Side-chain replacements in a minibinder for a cAMP-binding domain

The target is the cAMP-binding domain of CRP or a regulatory subunit of cAMP-dependent protein kinases, from Eubacterium pyruvativorans.

Target sequence: MANYETIIPTYIPILQKTPLFGTIDPADYPELLDFLQASVRRFRKGQMLVNLGDPFRHIGIVLEGTLEGSFENENFDQINMNYFQKGDLFGEALALANIEYSPIQLRALEDSLVLYLDPSVIYRTDAWDSPSKKSIIANLVRGLSLQNVFLNLKIRIHTQKSIRDKVLIYLYSLPAGPDGWKTVPFSQTALAEFLGVNRSALARELTKMKADGVLKTDRRRFLLL

Starting minibinder sequence: MSEEEKEILDYLDELQEEIKEEVKSGDTDPREIIRKLSIINAFSEYYLGDYEPFKKFREENES

Predicted complex (target, then binder):
Amino acid sequence: MANYETIIPTYIPILQKTPLFGTIDPADYPELLDFLQASVRRFRKGQMLVNLGDPFRHIGIVLEGTLEGSFENENFDQINMNYFQKGDLFGEALALANIEYSPIQLRALEDSLVLYLDPSVIYRTDAWDSPSKKSIIANLVRGLSLQNVFLNLKIRIHTQKSIRDKVLIYLYSLPAGPDGWKTVPFSQTALAEFLGVNRSALARELTKMKADGVLKTDRRRFLLL
Amino acid sequence: MSEEEKEILDYLDELQEEIKEEVKSGDTDPREIIRKLSIINAFSEYYLGDYEPFKKFREENES
């Protein structure tokens, strides 16, 4: 297993693009990685990083490859929650909350290289003794806040019974342009996946919503009426 | 909505309000904010998965 010190020079550009390290001078990375007890792990295609029910103890950063996070519902169906690609962080909320039973599993979709960090060190009394350590803590707050906004949106969508209400909640969450129109950054197929609904059912409901005068559409642009 | 779903959502709302109050007061420790956000986000993932570990996690952390 490779020591992070021999690999990190190659991956500094990836760290610089992460929310955790992006505001921090790379000259400080060796001390921060040592503080965070960094280690590097390689996973082959198909290999599990975390099984359902395992303890979740590390923040991970994908250095190479792609990971899939998924869970089983009460009917034992595998439901994809997220993909993690080069530069993505995973596990920060679960590890920082000291989760005993992981609600998701993580699997490598291709040969992957992952940087693991131990976030528990931030609770130590010496976590404030340098500007770079303070920056890591600020970056964690920012990252968790962004994740919180995303998860709140997904929960509000999930609790709606109708496709129409799911669409409305999602559209309300988007910023409006100067003309009042909102741009959806998804194809209709990707939007259906995001909302957790059948694609053809979404298409039918959007047609009904237009006919009912609830919204107008122009390609990926929507206007709430 | 099941009774368990309502309990999860109510708990998440309570933690969110605690964070809002702490930020308004201006008397916040970033590590305490990290702890609460981490719990909210982890429980949100449990809720989206409709997964039993949320119940065990909450029971272990409510003392």

All structures and outcomes here are computed predictions, not measurements, and real binding may differ.

Q: What do the binder replacements E45D and F57A do? E45, in helix 2, hydrogen-bonds to target Q147 and rests against target L151, while F57, in helix 3, has no lasting contact.

A: The pair is predicted to be harmless but no improvement, so the starting design stays the incumbent, the best so far. The shorter D45 loses the hydrogen bond and only grazes L151, while A57 meets target G196 and V197. The bond may be dispensable, or the changes may offset each other.

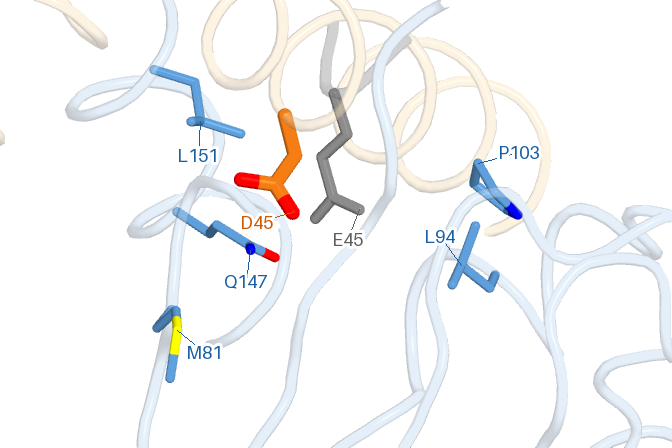
E45D beside target Q147 and L151, with the old side chain gray, the new one orange and target residues blue. Only one of the repeated predictions is pictured each time, with dashes for its possible hydrogen bonds; the text goes by what most predictions agree on, which may be fewer bonds.

Q: Binder S38, in helix 2, sits against target A93, L96 and A97. How does S38A fare?

A: Predicted affinity is much higher, and this design becomes the incumbent. A38 keeps the same neighbors, but the binder resettles, bringing its I39, A42 and F43 against target A97, A93 and I99, respectively. Removing a hydroxyl from a nonpolar patch probably lowers the cost of burial and lets the helix seat better.

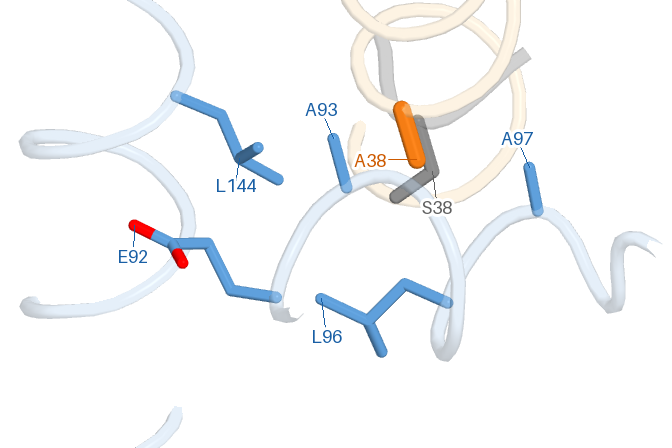
S38A among target A93, L96 and A97.

Q: What about S44A, farther along helix 2, where the binder's serine lies against target L151?

A: This step is predicted to be very harmful and is dropped. A44 still touches L151, but the binder moves, and its Q16 loses the hydrogen bonds to target N148 and N152. New contacts through binder Y46 and L48 apparently cannot compensate. Why the serine matters is not evident from its own contact.

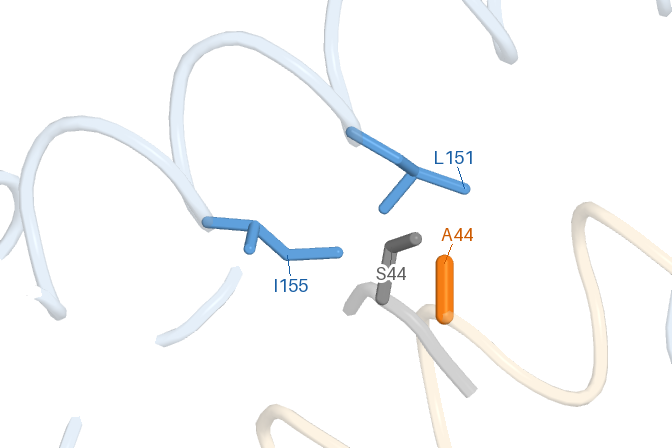
S44A next to target L151 and I155.

Q: Binder E60, in helix 3, lightly brushes target E100. What follows when E60K reverses its charge?

A: Predicted affinity is about the same, and the incumbent keeps E60. K60 forms a salt bridge with target E100, but such pairs often bring little at an interface edge, where water competes for both charges.

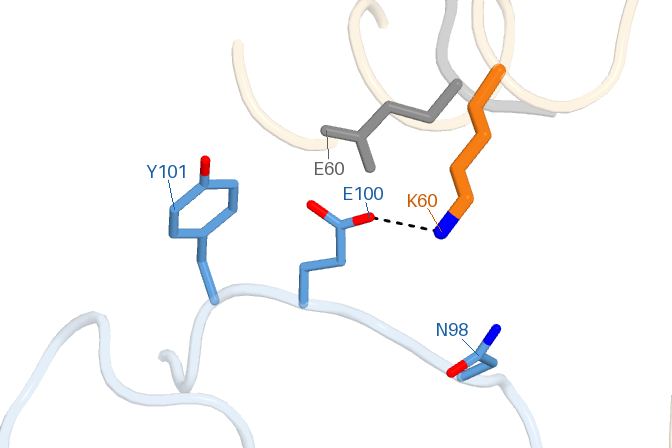
E60K near target N98, E100 and Y101.

Q: What comes of pairing A42V with Y46F in the binder's helix 2? A42 touches target A93, and Y46 lies among target M81, L94, P103 and I104.

A: The step is predicted to be harmless, with no gain, and is not carried forward. V42 extends its reach to target L94 and I99, and F46 keeps the tyrosine's partners. This suggests that the ring at position 46 matters more than its hydroxyl.

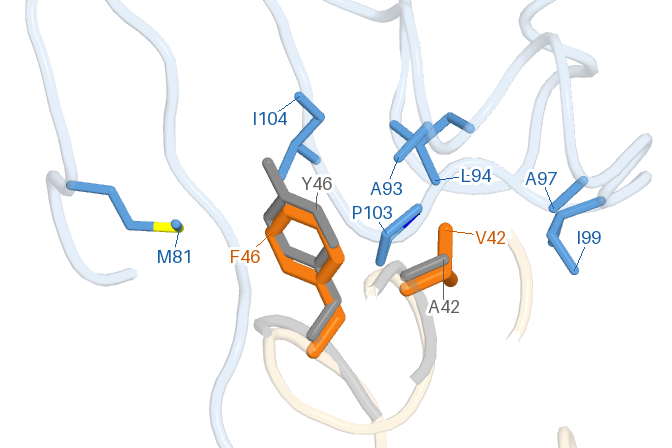
A42V and Y46F with target A93, L94, I99, P103 and I104.

Q: Binder L37 lies along a target helix, against L144, S145 and N148. What is the effect of L37S?

A: The variant is expected to be a far weaker binder and is set aside. It cannot be placed reliably on the target. Serine is small and polar, so it probably gives up the hydrophobic packing that leucine supplies between the two helices.

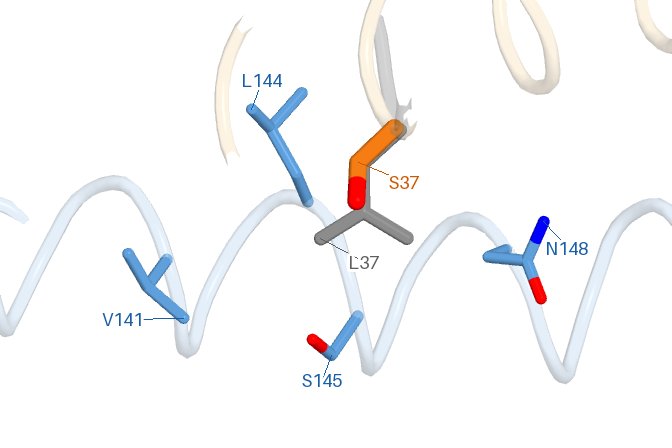
L37S facing target V141, L144, S145 and N148.

Q: How does the binder respond to R35Y with N41Q? Its R35 skims target Y123. Its N41 hydrogen-bonds to target Q147, N148 and the backbone of L144, and also touches L151.

A: Predicted affinity is much lower, and neither replacement is kept. Y35 settles against target A97 and Y123. Q41 contacts target A93, Q147 and L151 but makes none of the asparagine's hydrogen bonds. An extra methylene plausibly pushes the amide out of register, although losing R35 may contribute too.

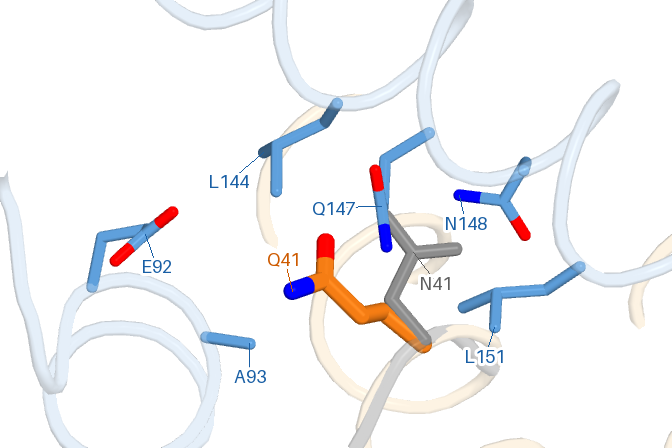
N41Q with target L144, Q147, N148 and L151.

Q: Suppose the binder takes N41W and A42L, replacing that hydrogen-bonding asparagine and the alanine against target A93. What then?

A: Together they are predicted to be very harmful, so the incumbent stands. No dependable bound arrangement emerges. Two bulky neighbors probably crowd a close-fitting surface, and tryptophan cannot reproduce the amide's bonding pattern, but their shares of the loss cannot be separated.

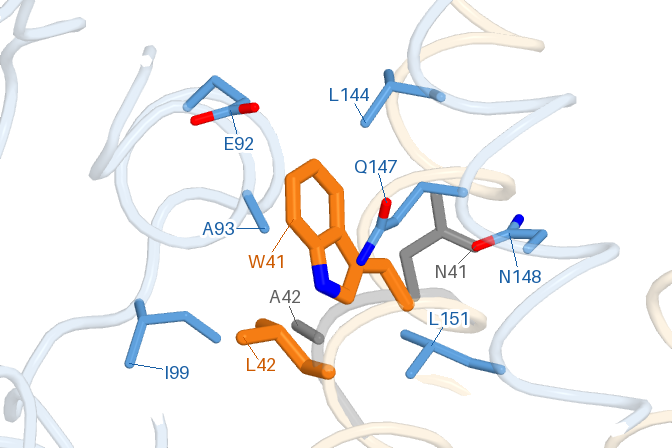
N41W and A42L near target A93, I99, Q147 and N148.

Q: What does R35V do alone, given that the binder's arginine makes only glancing contact with target Y123?

A: A much weaker binder is expected, and R35 stays. V35 rests against Y123 and binder E60 meets target Y101, while binder F43 leaves target I99. These contacts do not explain so large a loss. One possibility is that valine, branched close to the backbone, suits the helix less well than arginine.

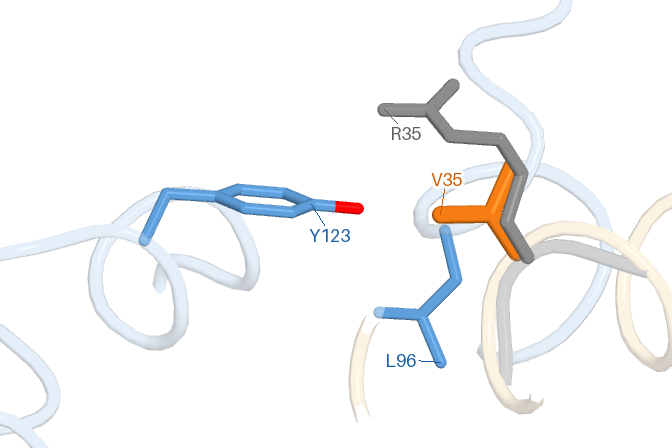
R35V beside target L96 and Y123.

Q: Binder E5, in helix 1, has no regular partner in the incumbent, while N41 bonds to target L144, Q147 and N148. How do E5T and N41S turn out?

A: Predicted affinity is far lower, and both are discarded. T5 just reaches target T159. S41 still hydrogen-bonds to target N148 but not to L144 or Q147, and binder Q16 loses its bonds to target N148 and N152. Serine is probably too short to span the asparagine's partners, though an effect of E5T cannot be excluded.

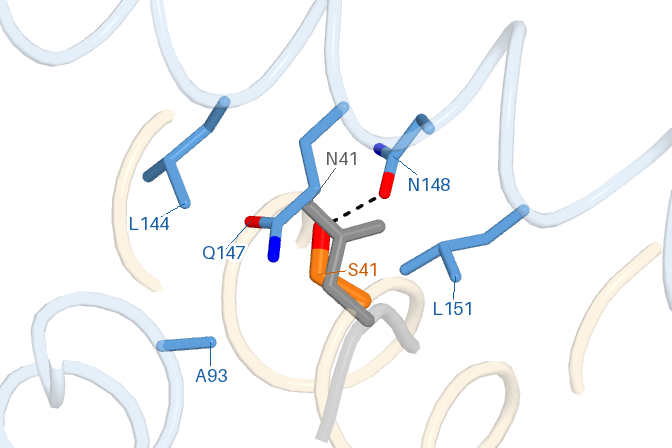
N41S facing target L144, Q147 and N148.

Q: What happens with I34E and E45I? Binder I34 nestles among target L96, I122, L140, V141 and L144, while binder E45 bonds to target Q147 and touches L151.

A: This step is predicted to be severely harmful and is not adopted. The binder's position becomes too uncertain to assign contacts. Burying a charge in the hydrophobic pocket around position 34 is the likeliest cause, but E45I also removes a hydrogen-bonding group and is not tested alone.

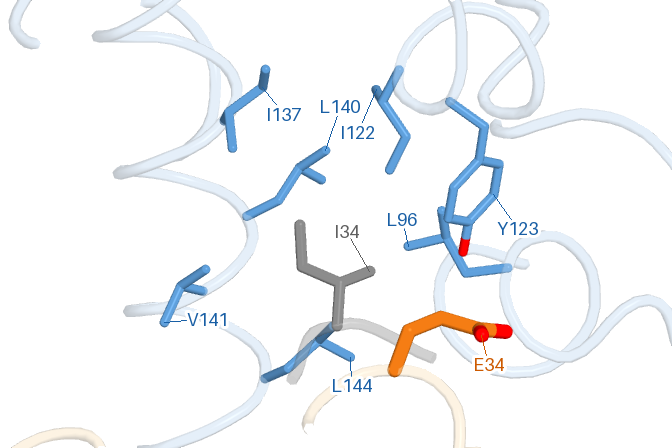
I34E, with the variant laid onto the earlier design's pose, among target L96, I122, L140, V141 and L144.

Q: What if binder E60, at the fringe of target E100, turns nonpolar through E60L?

A: The result is expected to be a much weaker binder, leaving the incumbent in place. L60 leans on target Y101, and the binder repositions. Its M1 and L48 gain target T159 and K154, while its I34 and F43 lose target I122 and I99. Since lysine is tolerated here, the trouble may be a nonpolar contact that draws the binder out of its better seating.

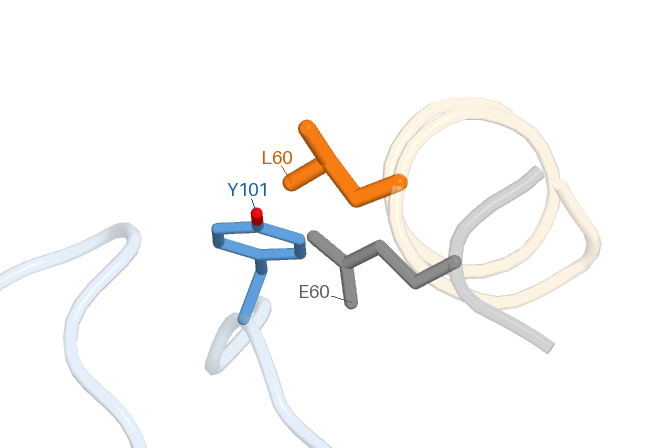
E60L beside target Y101, with the old binder laid onto the new pose.

Q: Binder I39, in helix 2, rests on target A97. What does shortening it by I39V do?

A: Predicted affinity is lower, so isoleucine is retained. V39 hardly reaches A97, and binder F43 loses touch with target I99. Isoleucine's extra carbon seems to help keep this flank of the helix against the target.

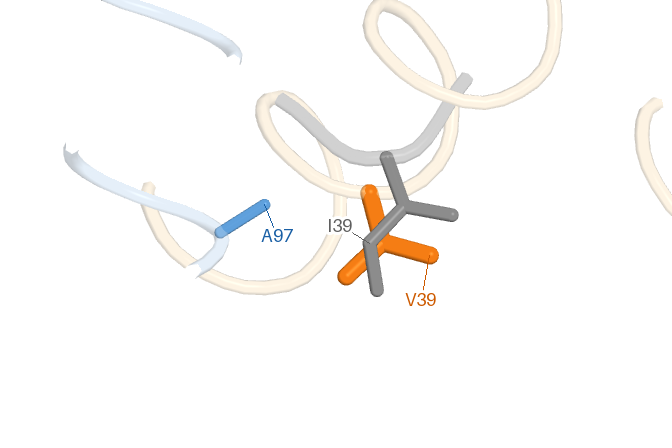
I39V next to target A97.

Q: Binder Y47, at the end of helix 2, lies against I99 and P103 in a target loop and hydrogen-bonds to the backbone of target Y101. How does Y47L compare?

A: It is predicted to be very harmful and is rejected. L47 finds no lasting partner, and the binder's F43, Y46 and Q16 lose their links to target I99, L94 and N152, respectively. Leucine is hydrophobic, but it presumably lacks the reach and the hydroxyl needed to hold this loop.

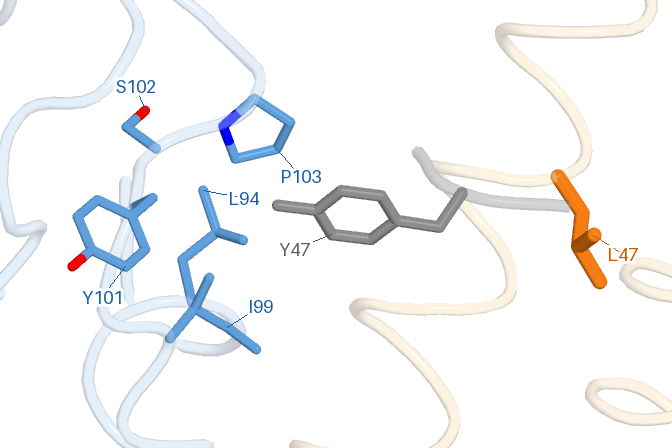
Y47L with target I99, Y101 and P103.

Q: Binder A38 fits against target A93, L96 and A97. What is the result of A38W?

A: Predicted affinity is far lower, and A38 remains. The variant has no trustworthy placement on the target. Taken with the earlier serine, this suggests a tight nonpolar site that welcomes a methyl group but has no room for an indole ring.

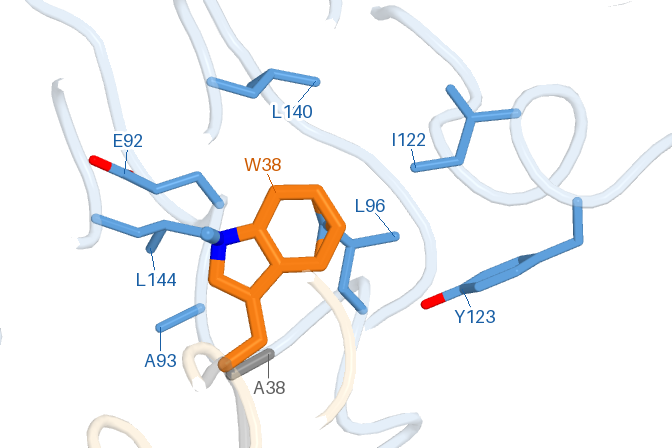
A38W among target A93, L96, I122 and L144.

Q: What does Y47A do, trimming the binder tyrosine that contacts target I99 and P103 and bonds to the Y101 backbone?

A: This variant is expected to be a far weaker binder, so Y47 stays. A47 makes no persistent contact, binder F43 parts from target I99, and binder Q16 loses its bonds to target N148 and N152. As with leucine, the missing ring and hydroxyl are the likely cause, though neither variant tells which matters more.

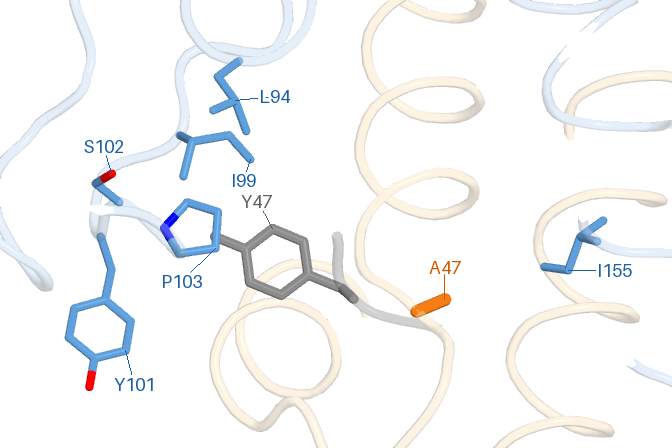
Y47A with target L94, I99, Y101 and P103.

Q: Neither binder T28, in a loop, nor binder P53, in helix 3, keeps up a contact with the target. What do T28A and P53L bring?

A: The pair is predicted to be helpful, and both enter the incumbent. A28 stays clear of the target, L53 grazes target I99, and binder Y47 gains contact with target L94. Replacing proline may steady helix 3 or improve nearby packing, but the contact changes are small and neither replacement can be credited alone.

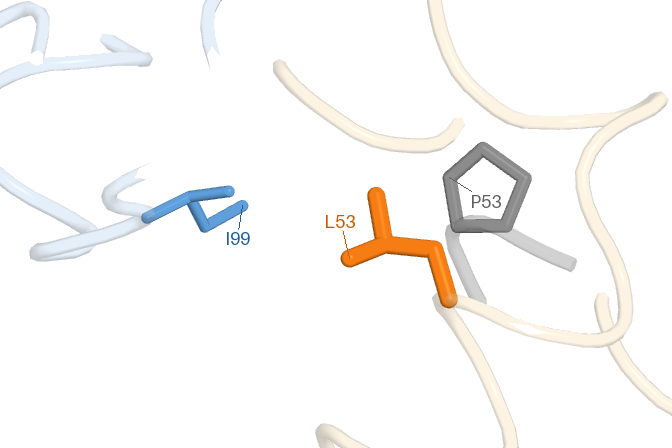
P53L near target I99.

The best design overall carries T28A, S38A and P53L. Its interface is modelled with confidence, and it is expected to be a much stronger binder than the starting design.

Final sequence: MSEEEKEILDYLDELQEEIKEEVKSGDADPREIIRKLAIINAFSEYYLGDYELFKKFREENES

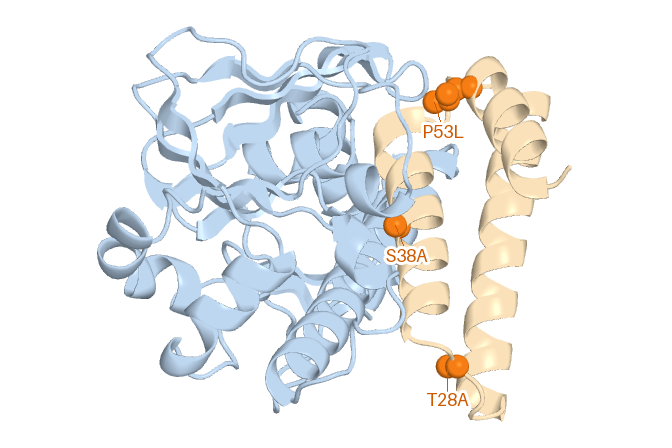
The whole final complex, with the target pale blue, the binder pale orange and the side chains changed by T28A, S38A and P53L as orange spheres.

For this target, the predictions favor an interface carried by the binder's helix 2. They favor hydrophobic side chains at binder positions 34 and 37, against the patch around target L144, along with a small nonpolar alanine at 38 and isoleucine over valine at 39. They prefer serine to alanine at binder position 44, and tyrosine at 47 to hold the target loop from I99 to P103. Binder N41 appears well matched to target Q147, N148 and the L144 backbone, although it is only ever replaced alongside another residue. Outside this helix, binder A28 and L53 are favored as a pair.

In the combinations tried, the binder tolerates conservative changes at 42, 45 and 46, alanine at 57 and lysine at 60, without predicted gain. The predictions argue against serine at 37, great bulk at 38, valine at 35 and leucine at 60, and probably against a charge at 34 or a longer or shorter side chain at 41. Above all, they disfavor contacts gained at the edge at the cost of helix 2's close fit.